Side-chain edits in an antibody Fv modelled against a YjgF-like protein

The target was a YjgF-like protein from leotiomyceta, possibly a single domain of it, with the sequence: MLLRFTQSQAIKSPGHVWLSGQIPADAEGNLIKGSMTEQAQAIIKNTEAILLEAGSSLEYVVKVVVYVKDAKVMPEFAAVYDPAFPHKPARSMVEVSSLPAGVDIQVDFIAVTMSPNL

The starting Fv, with each chain numbered sequentially (H: for heavy, L: for light, and no prefix for target residues), was: VH: EVQLVESGPALVKPTQTLTLTCSFSGFSPSTGILAISWIRQPPGKALEWLALIADLKYSDYITYSSSLKTRLTISKDTSKSQVVLTMTNMDPVDTATYYCARVYYDADENILAFDLWGRGTLVTVSS VL: QPVLTQPPSASGTPGQRVTISCSGSSSNIGSSAVSWYQQVPGTAPKLLIYGDSKRPSGVPDRFSGSKSATSASLAISGLQSEDEADYYCAARSSDSPFGIVFGGGTKLTVL

Structure prediction before any mutation:
């Protein structure tokens, strides 16, 4: 489901899709506590599904903001992230003192919509 | 040219599991995400949507008819260009022609339609 | 009972205009675009109208669709004998992501 009760998983405006911050969770919504590799993979898979419902896909992502508790995880995150985004969207990284639910990483995505052909 | 062809058994006994295959050809990955639905039609009756699978880069997106989801499993076999539907505990009321169809989706206009259909395969459920 | 209601039959004579109605609710027709399918007996359905009123390439402009609130209509002008077929409306289901609900179908007879 694209929308949630307290906030939307994504909001559409003409030509654009704005995702809520993505945290590492499995298909059932349980937090992933494993390696940064596993956490990054979960974020990317969840983002794919949200983008599909909104009429977009990973290759249409144009802006990414990565929030981490410790910047030392960035090389491990990038090893998963870089192959998923070969078009290199604009990206910022911010190190923060805390994140929702105590997670180690959260990622914001902005995409453009793709042509209707699912 | 894109083509879809259903295959599977013509006859299934009650309680058995039906396995259907949708073979697709002529699809170019560069034109977008391939999404396939299964739809059935009992003889002389209306169409009923069953399931959808969309082939994403890191996962499959899968959804089922809410009334039938406990009996349905959809998957893909990328190496064979096939989508597979499994339906458990078949009953005579499940006798129908089963179609696979390509999904057309426009999220902005909220359009969801089936723009290409296979020829269908008749499955009869009888002793 | 189908979620979308269509008349079970319709008829017309060659050259005339026939309309086929499709009645739904705010959770399907009222919130998503309607599509229409033509099914000649013994064949697979064919997409006739999508996006309420759009025609795929190859569909004659004598086929037209419209929608108002929770109802949709398919119109066929200049009726021809080959238009004799079953016609189904469809809209998104609220029960499942990417789900579709269909109308019960209308058998069109060309007299």

All structures and effects described here came from calculations on the interface, and none was measured in an experiment.

In the first mutant, the edit of H:aspartate 55 to leucine was computed to be favorable relative to the starting design. Neither side chain at this CDR-H2 position kept a steady contact with the target, so the contacts did not explain the gain. Removing a negative charge from a loop that bound the acidic Glu48 may have helped indirectly. This mutant became the template, the design on which further edits were made and against which they were judged.

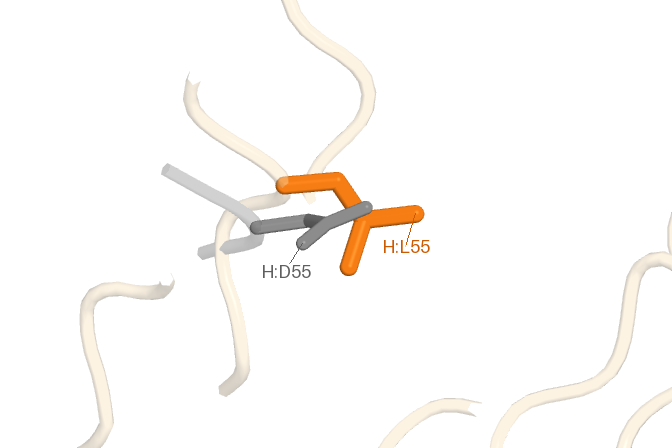
H:aspartate 55 to leucine, with the old side chain in gray and the new one in orange; target residues, blue in the close-ups, are too distant to appear here. Each close-up shows one of several predicted models, with close polar atoms joined by dashes; some don't hold up in repeat predictions, and the text doesn't count them.

Changing H:tyrosine 58 to threonine together with H:tyrosine 104 to leucine was predicted to weaken binding greatly, and the template was kept. In CDR-H2, H:Tyr58 had rested against Ile44, Glu48, Leu58 and Ala84 on the target's helices. Threonine preserved the backbone hydrogen bond to Glu48 and added another, but its packing reached only Ile44 and Ala84. In CDR-H3, H:Leu104 met Leu118 in place of Pro116 and Asn117. Losing the broad surface of an aromatic ring could have been costly at either site, and the two effects could not be separated.

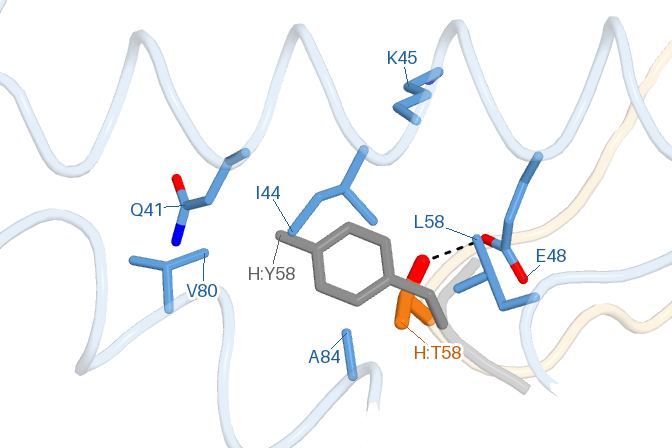
H:tyrosine 58 to threonine, shown with target residues including Ile44, Glu48, Leu58 and Ala84.

The next mutant combined H:alanine 35 to leucine, H:tyrosine 105 to histidine and L:proline 97 to lysine, and the modelled interface improved. In CDR-L3, where proline had made no steady contact, L:Lys97 lay against Glu53 and formed a salt bridge with it. H:His105 stayed beside Glu53 but lacked the tyrosine's hydrogen bond to its backbone, while H:Leu35 in CDR-H1 just reached Leu52. Elsewhere, H:Ile33 gained contact with Ser57, H:Ala54 met Leu52, and L:Tyr50 hydrogen-bonded to the backbone of Leu118. Charge pairing was a plausible contributor, although no single edit could be credited. All three were carried into the new template.

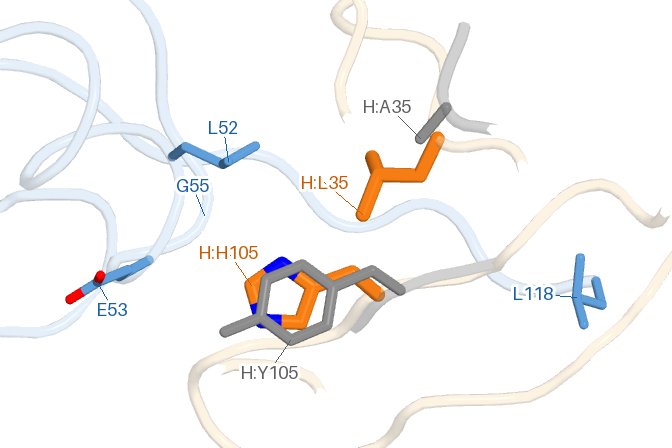
H:tyrosine 105 to histidine and H:alanine 35 to leucine, with Leu52, Glu53, Gly55 and Leu118 of the target.

Editing H:serine 59 to glycine left predicted binding essentially unchanged, and the edit was not adopted. The CDR-H2 serine had hydrogen-bonded to Glu48 through both its backbone and its side chain, whereas glycine only grazed Lys45 and Glu48. Those bonds may have been worth little, since exposed polar groups can bond to water instead. Alternatively, new contacts from H:Leu35 to Leu52 and from the H:His105 backbone to Ser115 may have offset the loss.

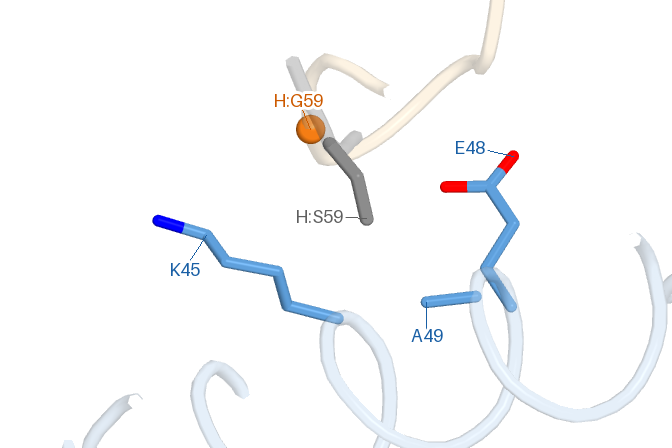
H:serine 59 to glycine, beside the target's Lys45, Glu48 and Ala49.

The mutant carrying H:tyrosine 58 to phenylalanine and H:tyrosine 61 to proline was a poorer predicted binder than the template. H:Phe58 reproduced the tyrosine's contacts. H:Pro61, also in CDR-H2, touched only Ala49, whereas H:Tyr61 had covered Ala49, Leu52 and Glu53 and hydrogen-bonded to Glu53. The contacts recently gained by H:Ile33, H:Ala54 and L:Tyr50 also disappeared. This pattern pointed toward the proline, which is short and restricts the backbone, but did not prove it responsible. Neither edit was retained.

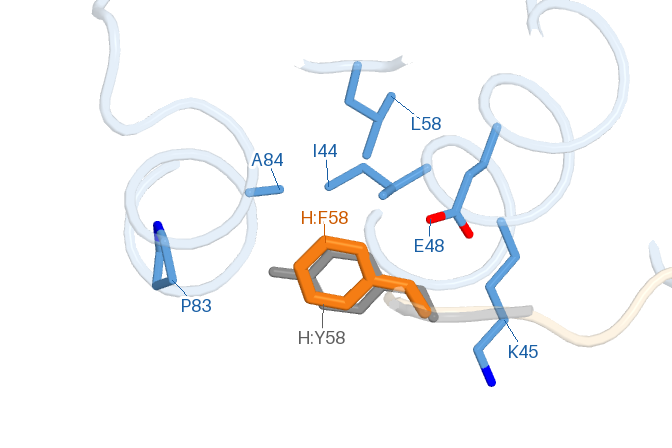
H:tyrosine 58 to phenylalanine, with the target's Ile44, Lys45, Glu48, Leu58, Pro83 and Ala84.

With H:serine 59 to isoleucine and L:tyrosine 50 to glutamate, the modelled interface deteriorated, so both edits were dropped. H:Ile59 kept the backbone bond to Glu48 and exchanged the side-chain bond for contact with Lys45. The framework residue L:Tyr50 had both lain against the target's terminal Leu118 and bonded to its backbone, but glutamate made no steady contact, as might be expected of a charged group offered to a leucine. The Fv also shifted on the target: H:Ile33 reached Met114, while H:Tyr104 lost its bond to the Pro116 backbone and H:Asp115 lost contact with Leu118.

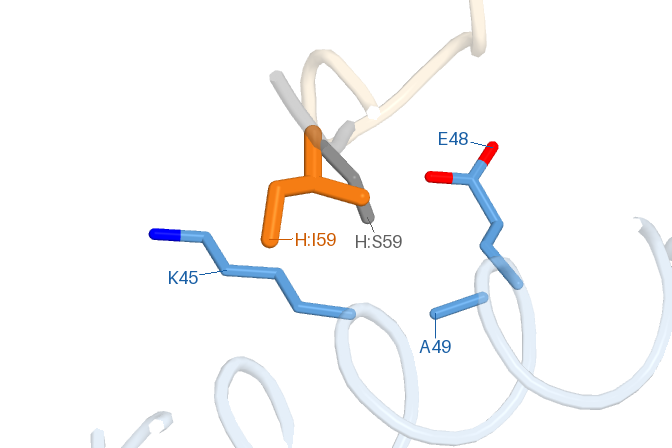
H:serine 59 to isoleucine, with Lys45, Glu48 and Ala49 of the target.

The single edit of L:phenylalanine 98 to tyrosine was computed to be unfavorable. The CDR-L3 phenylalanine had sat firmly against Leu52 and Glu53, but tyrosine only brushed them, and a new contact between H:Tyr58 and Lys45 did not compensate. The added hydroxyl presumably needed room or a polar partner that this site did not offer. Phenylalanine stayed in the template.

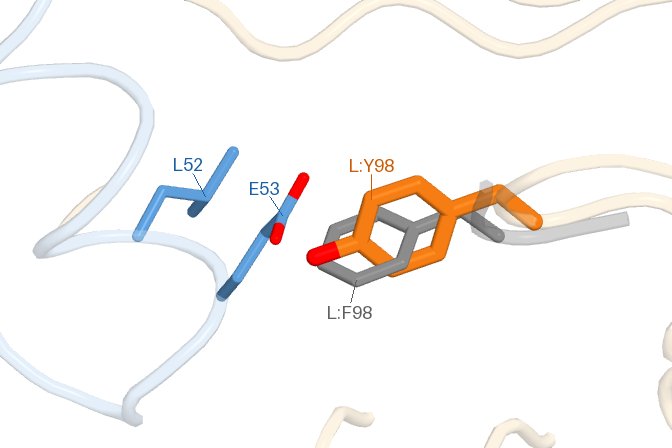
L:phenylalanine 98 to tyrosine, next to the target's Leu52 and Glu53.

Two adjacent CDR-H3 edits, H:histidine 105 to glycine and H:aspartate 106 to tyrosine, were together predicted to weaken binding and were discarded. Glycine gave up the histidine's contact with Glu53, and H:Tyr106 lay against Met114 where aspartate had met Ser115. H:Tyr104 gained packing with Pro116 and Asn117, but H:Ala54 left Leu52 and L:Tyr50 lost its bond to Leu118. Poorer coverage of Glu53, a more flexible loop or the bulk of the new ring could each have contributed.

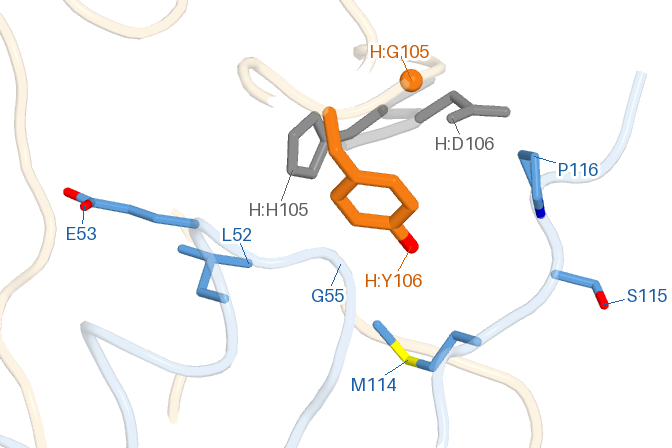
H:aspartate 106 to tyrosine and H:histidine 105 to glycine, with target residues including Glu53, Met114, Ser115 and Pro116.

Changing H:tyrosine 104 to arginine was computed to be about neutral, and the template stood. In this template the tyrosine touched Leu118 and hydrogen-bonded to the backbone of Pro116. Arginine lost that bond but extended along Asn117 and Leu118. Its long chain and flat guanidinium group apparently substituted for the ring, suggesting that reach mattered more here than aromaticity.

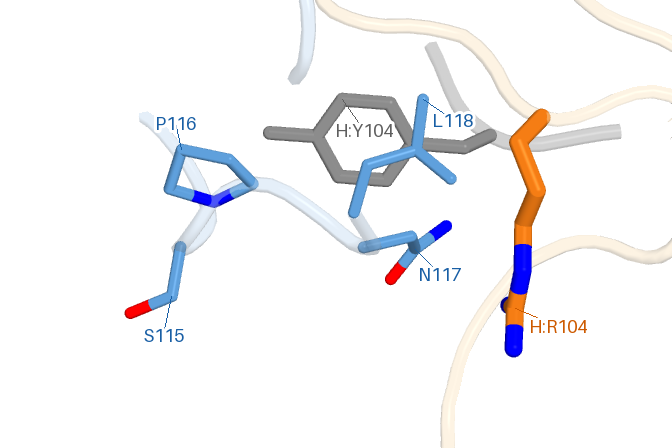
H:tyrosine 104 to arginine, alongside the target's Ser115, Pro116, Asn117 and Leu118.

On its own, H:serine 59 to isoleucine made no appreciable difference to the modelled interface and was not carried forward. Isoleucine again kept the backbone bond to Glu48 and leaned against Lys45. As with glycine, the serine hydroxyl appeared dispensable. The result also implied that the earlier loss with this edit had come from L:Glu50, either alone or through the combination.

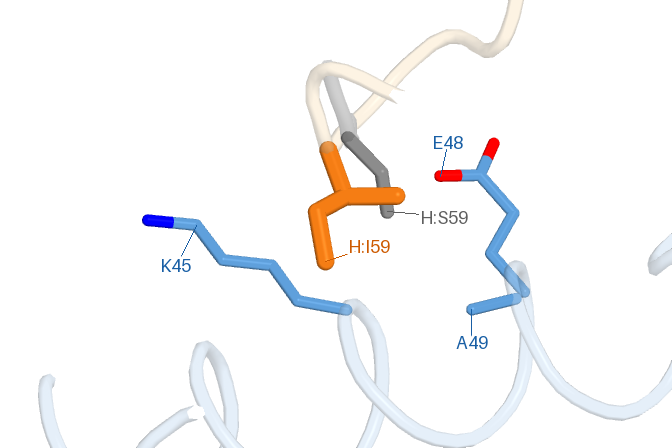
H:serine 59 to isoleucine as a single edit, with the target's Lys45, Glu48 and Ala49.

The edit of H:tyrosine 61 to leucine gave a poorer predicted binder and was set aside. Like proline, leucine reached only Ala49, giving up Leu52 and the packing and hydrogen bond with Glu53. New contacts with Lys45 and Pro116 elsewhere did not make up the difference. A hydrophobic side chain alone thus seemed insufficient to span this stretch of helix.

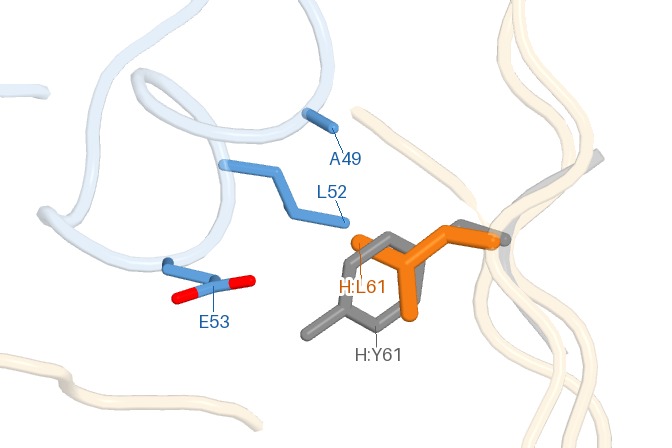
H:tyrosine 61 to leucine, facing Ala49, Leu52 and Glu53 of the target.

The pairing of H:aspartate 106 to glutamate with H:aspartate 115 to asparagine, both in CDR-H3, was predicted to strengthen binding. The longer H:Glu106 contacted Pro116 instead of Ser115, while H:Asn115 touched Leu118 more lightly than aspartate had. H:Tyr104 traded its backbone hydrogen bond to Pro116 for packing with Pro116 and Asn117, and H:Tyr58 gained Lys45. The H:Ala54 contact with Leu52 and the L:Tyr50 bond to Leu118 were lost, so neither seemed essential. A better fit to the target's tail, or removal of a negative charge near its end, may have explained the gain, but neither edit was tested alone. Both entered the template.

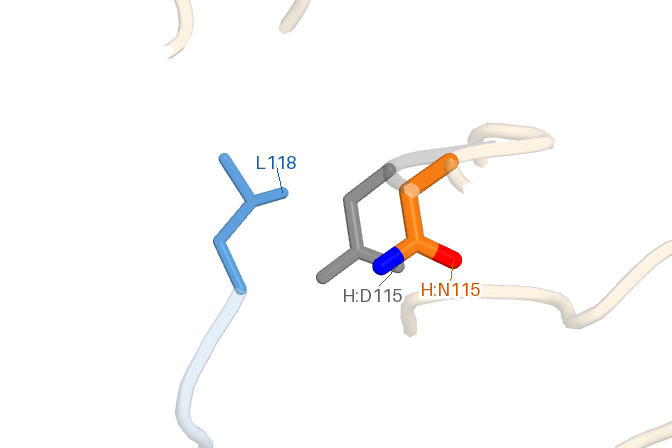
H:aspartate 115 to asparagine, near the target's Leu118.

Combining H:tyrosine 104 to leucine with L:tyrosine 50 to leucine was computed to be unfavorable, and the template was retained. H:Tyr104 had spanned Pro116, Asn117 and Leu118, whereas leucine met only Leu118. L:Leu50 made only marginal contact with Leu118, and L:Pro56 in CDR-L2 lost its contact with that residue. The shorter side chains probably enclosed the tail less well, although their individual shares remained unknown.

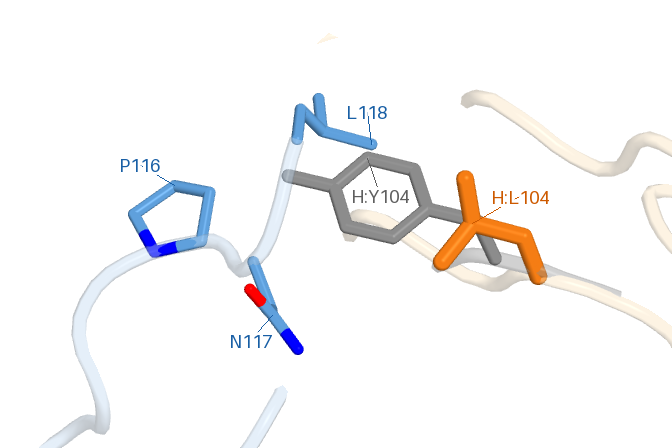
H:tyrosine 104 to leucine, with Pro116, Asn117 and Leu118 of the target.

When H:tyrosine 61 was changed to tryptophan, the modelled interface deteriorated. The larger ring covered Ala49 and Leu52 but neither touched nor hydrogen-bonded to Glu53. L:Arg92 formed a salt bridge with Glu53, while H:Ser59 lost its side-chain bond to Glu48. Proline, leucine and tryptophan had all lost Glu53, suggesting that tyrosine suited the site by combining a ring with a well-placed hydroxyl. The edit was not kept.

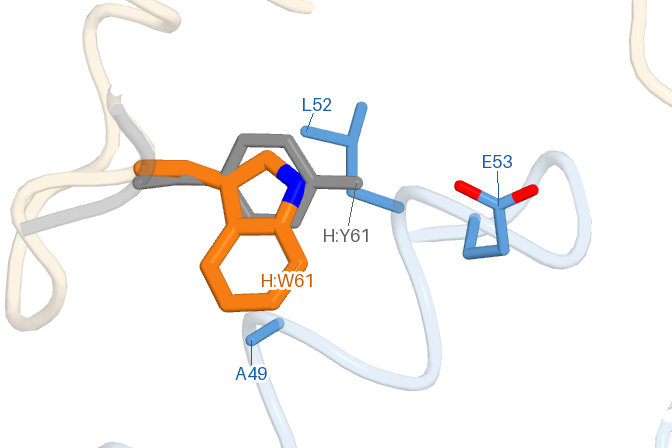
H:tyrosine 61 to tryptophan, with the target's Ala49, Leu52 and Glu53.

The best design overall therefore carried H:Leu35, H:Leu55, H:His105, H:Glu106, H:Asn115 and L:Lys97. It was a far better predicted binder than the starting Fv, and its interface was modelled with confidence, although the L:Lys97 salt bridge was not among its steady contacts. Its sequence was: VH: EVQLVESGPALVKPTQTLTLTCSFSGFSPSTGILLISWIRQPPGKALEWLALIALLKYSDYITYSSSLKTRLTISKDTSKSQVVLTMTNMDPVDTATYYCARVYHEADENILAFNLWGRGTLVTVSS VL: QPVLTQPPSASGTPGQRVTISCSGSSSNIGSSAVSWYQQVPGTAPKLLIYGDSKRPSGVPDRFSGSKSATSASLAISGLQSEDEADYYCAARSSDSKFGIVFGGGTKLTVL

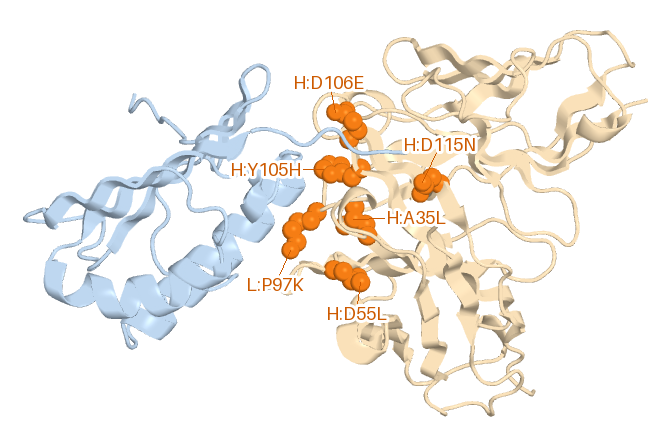
The final complex, with the target in pale blue, the binder in pale orange and the side chains that differ from the start as orange spheres.

Taken together, the predictions favored broad coverage of the target's helical face. The clearest preferences were for tyrosine at H:61, spanning Ala49 to Glu53 with its hydrogen bond, and phenylalanine at L:98 against Leu52 and Glu53. An aromatic ring at H:58 appeared to suit the patch around Ile44, Leu58 and Ala84, though it was edited only in combinations. Glu48 was held by the CDR-H2 backbone, and H:59 tolerated both smaller and larger side chains. The Lys12 salt bridge of H:Asp108 was present at the start and the end but went untested.

At the target's tail, from Pro116 to Leu118, the predictions favored a far-reaching side chain at H:104, either tyrosine or arginine, and, less certainly, tyrosine at L:50. They disfavored leucine or tryptophan at H:61, a hydroxyl on the L:98 ring, and combinations that shortened the side chains at H:58, H:61, H:104, H:105 or L:50 enough to uncover the target.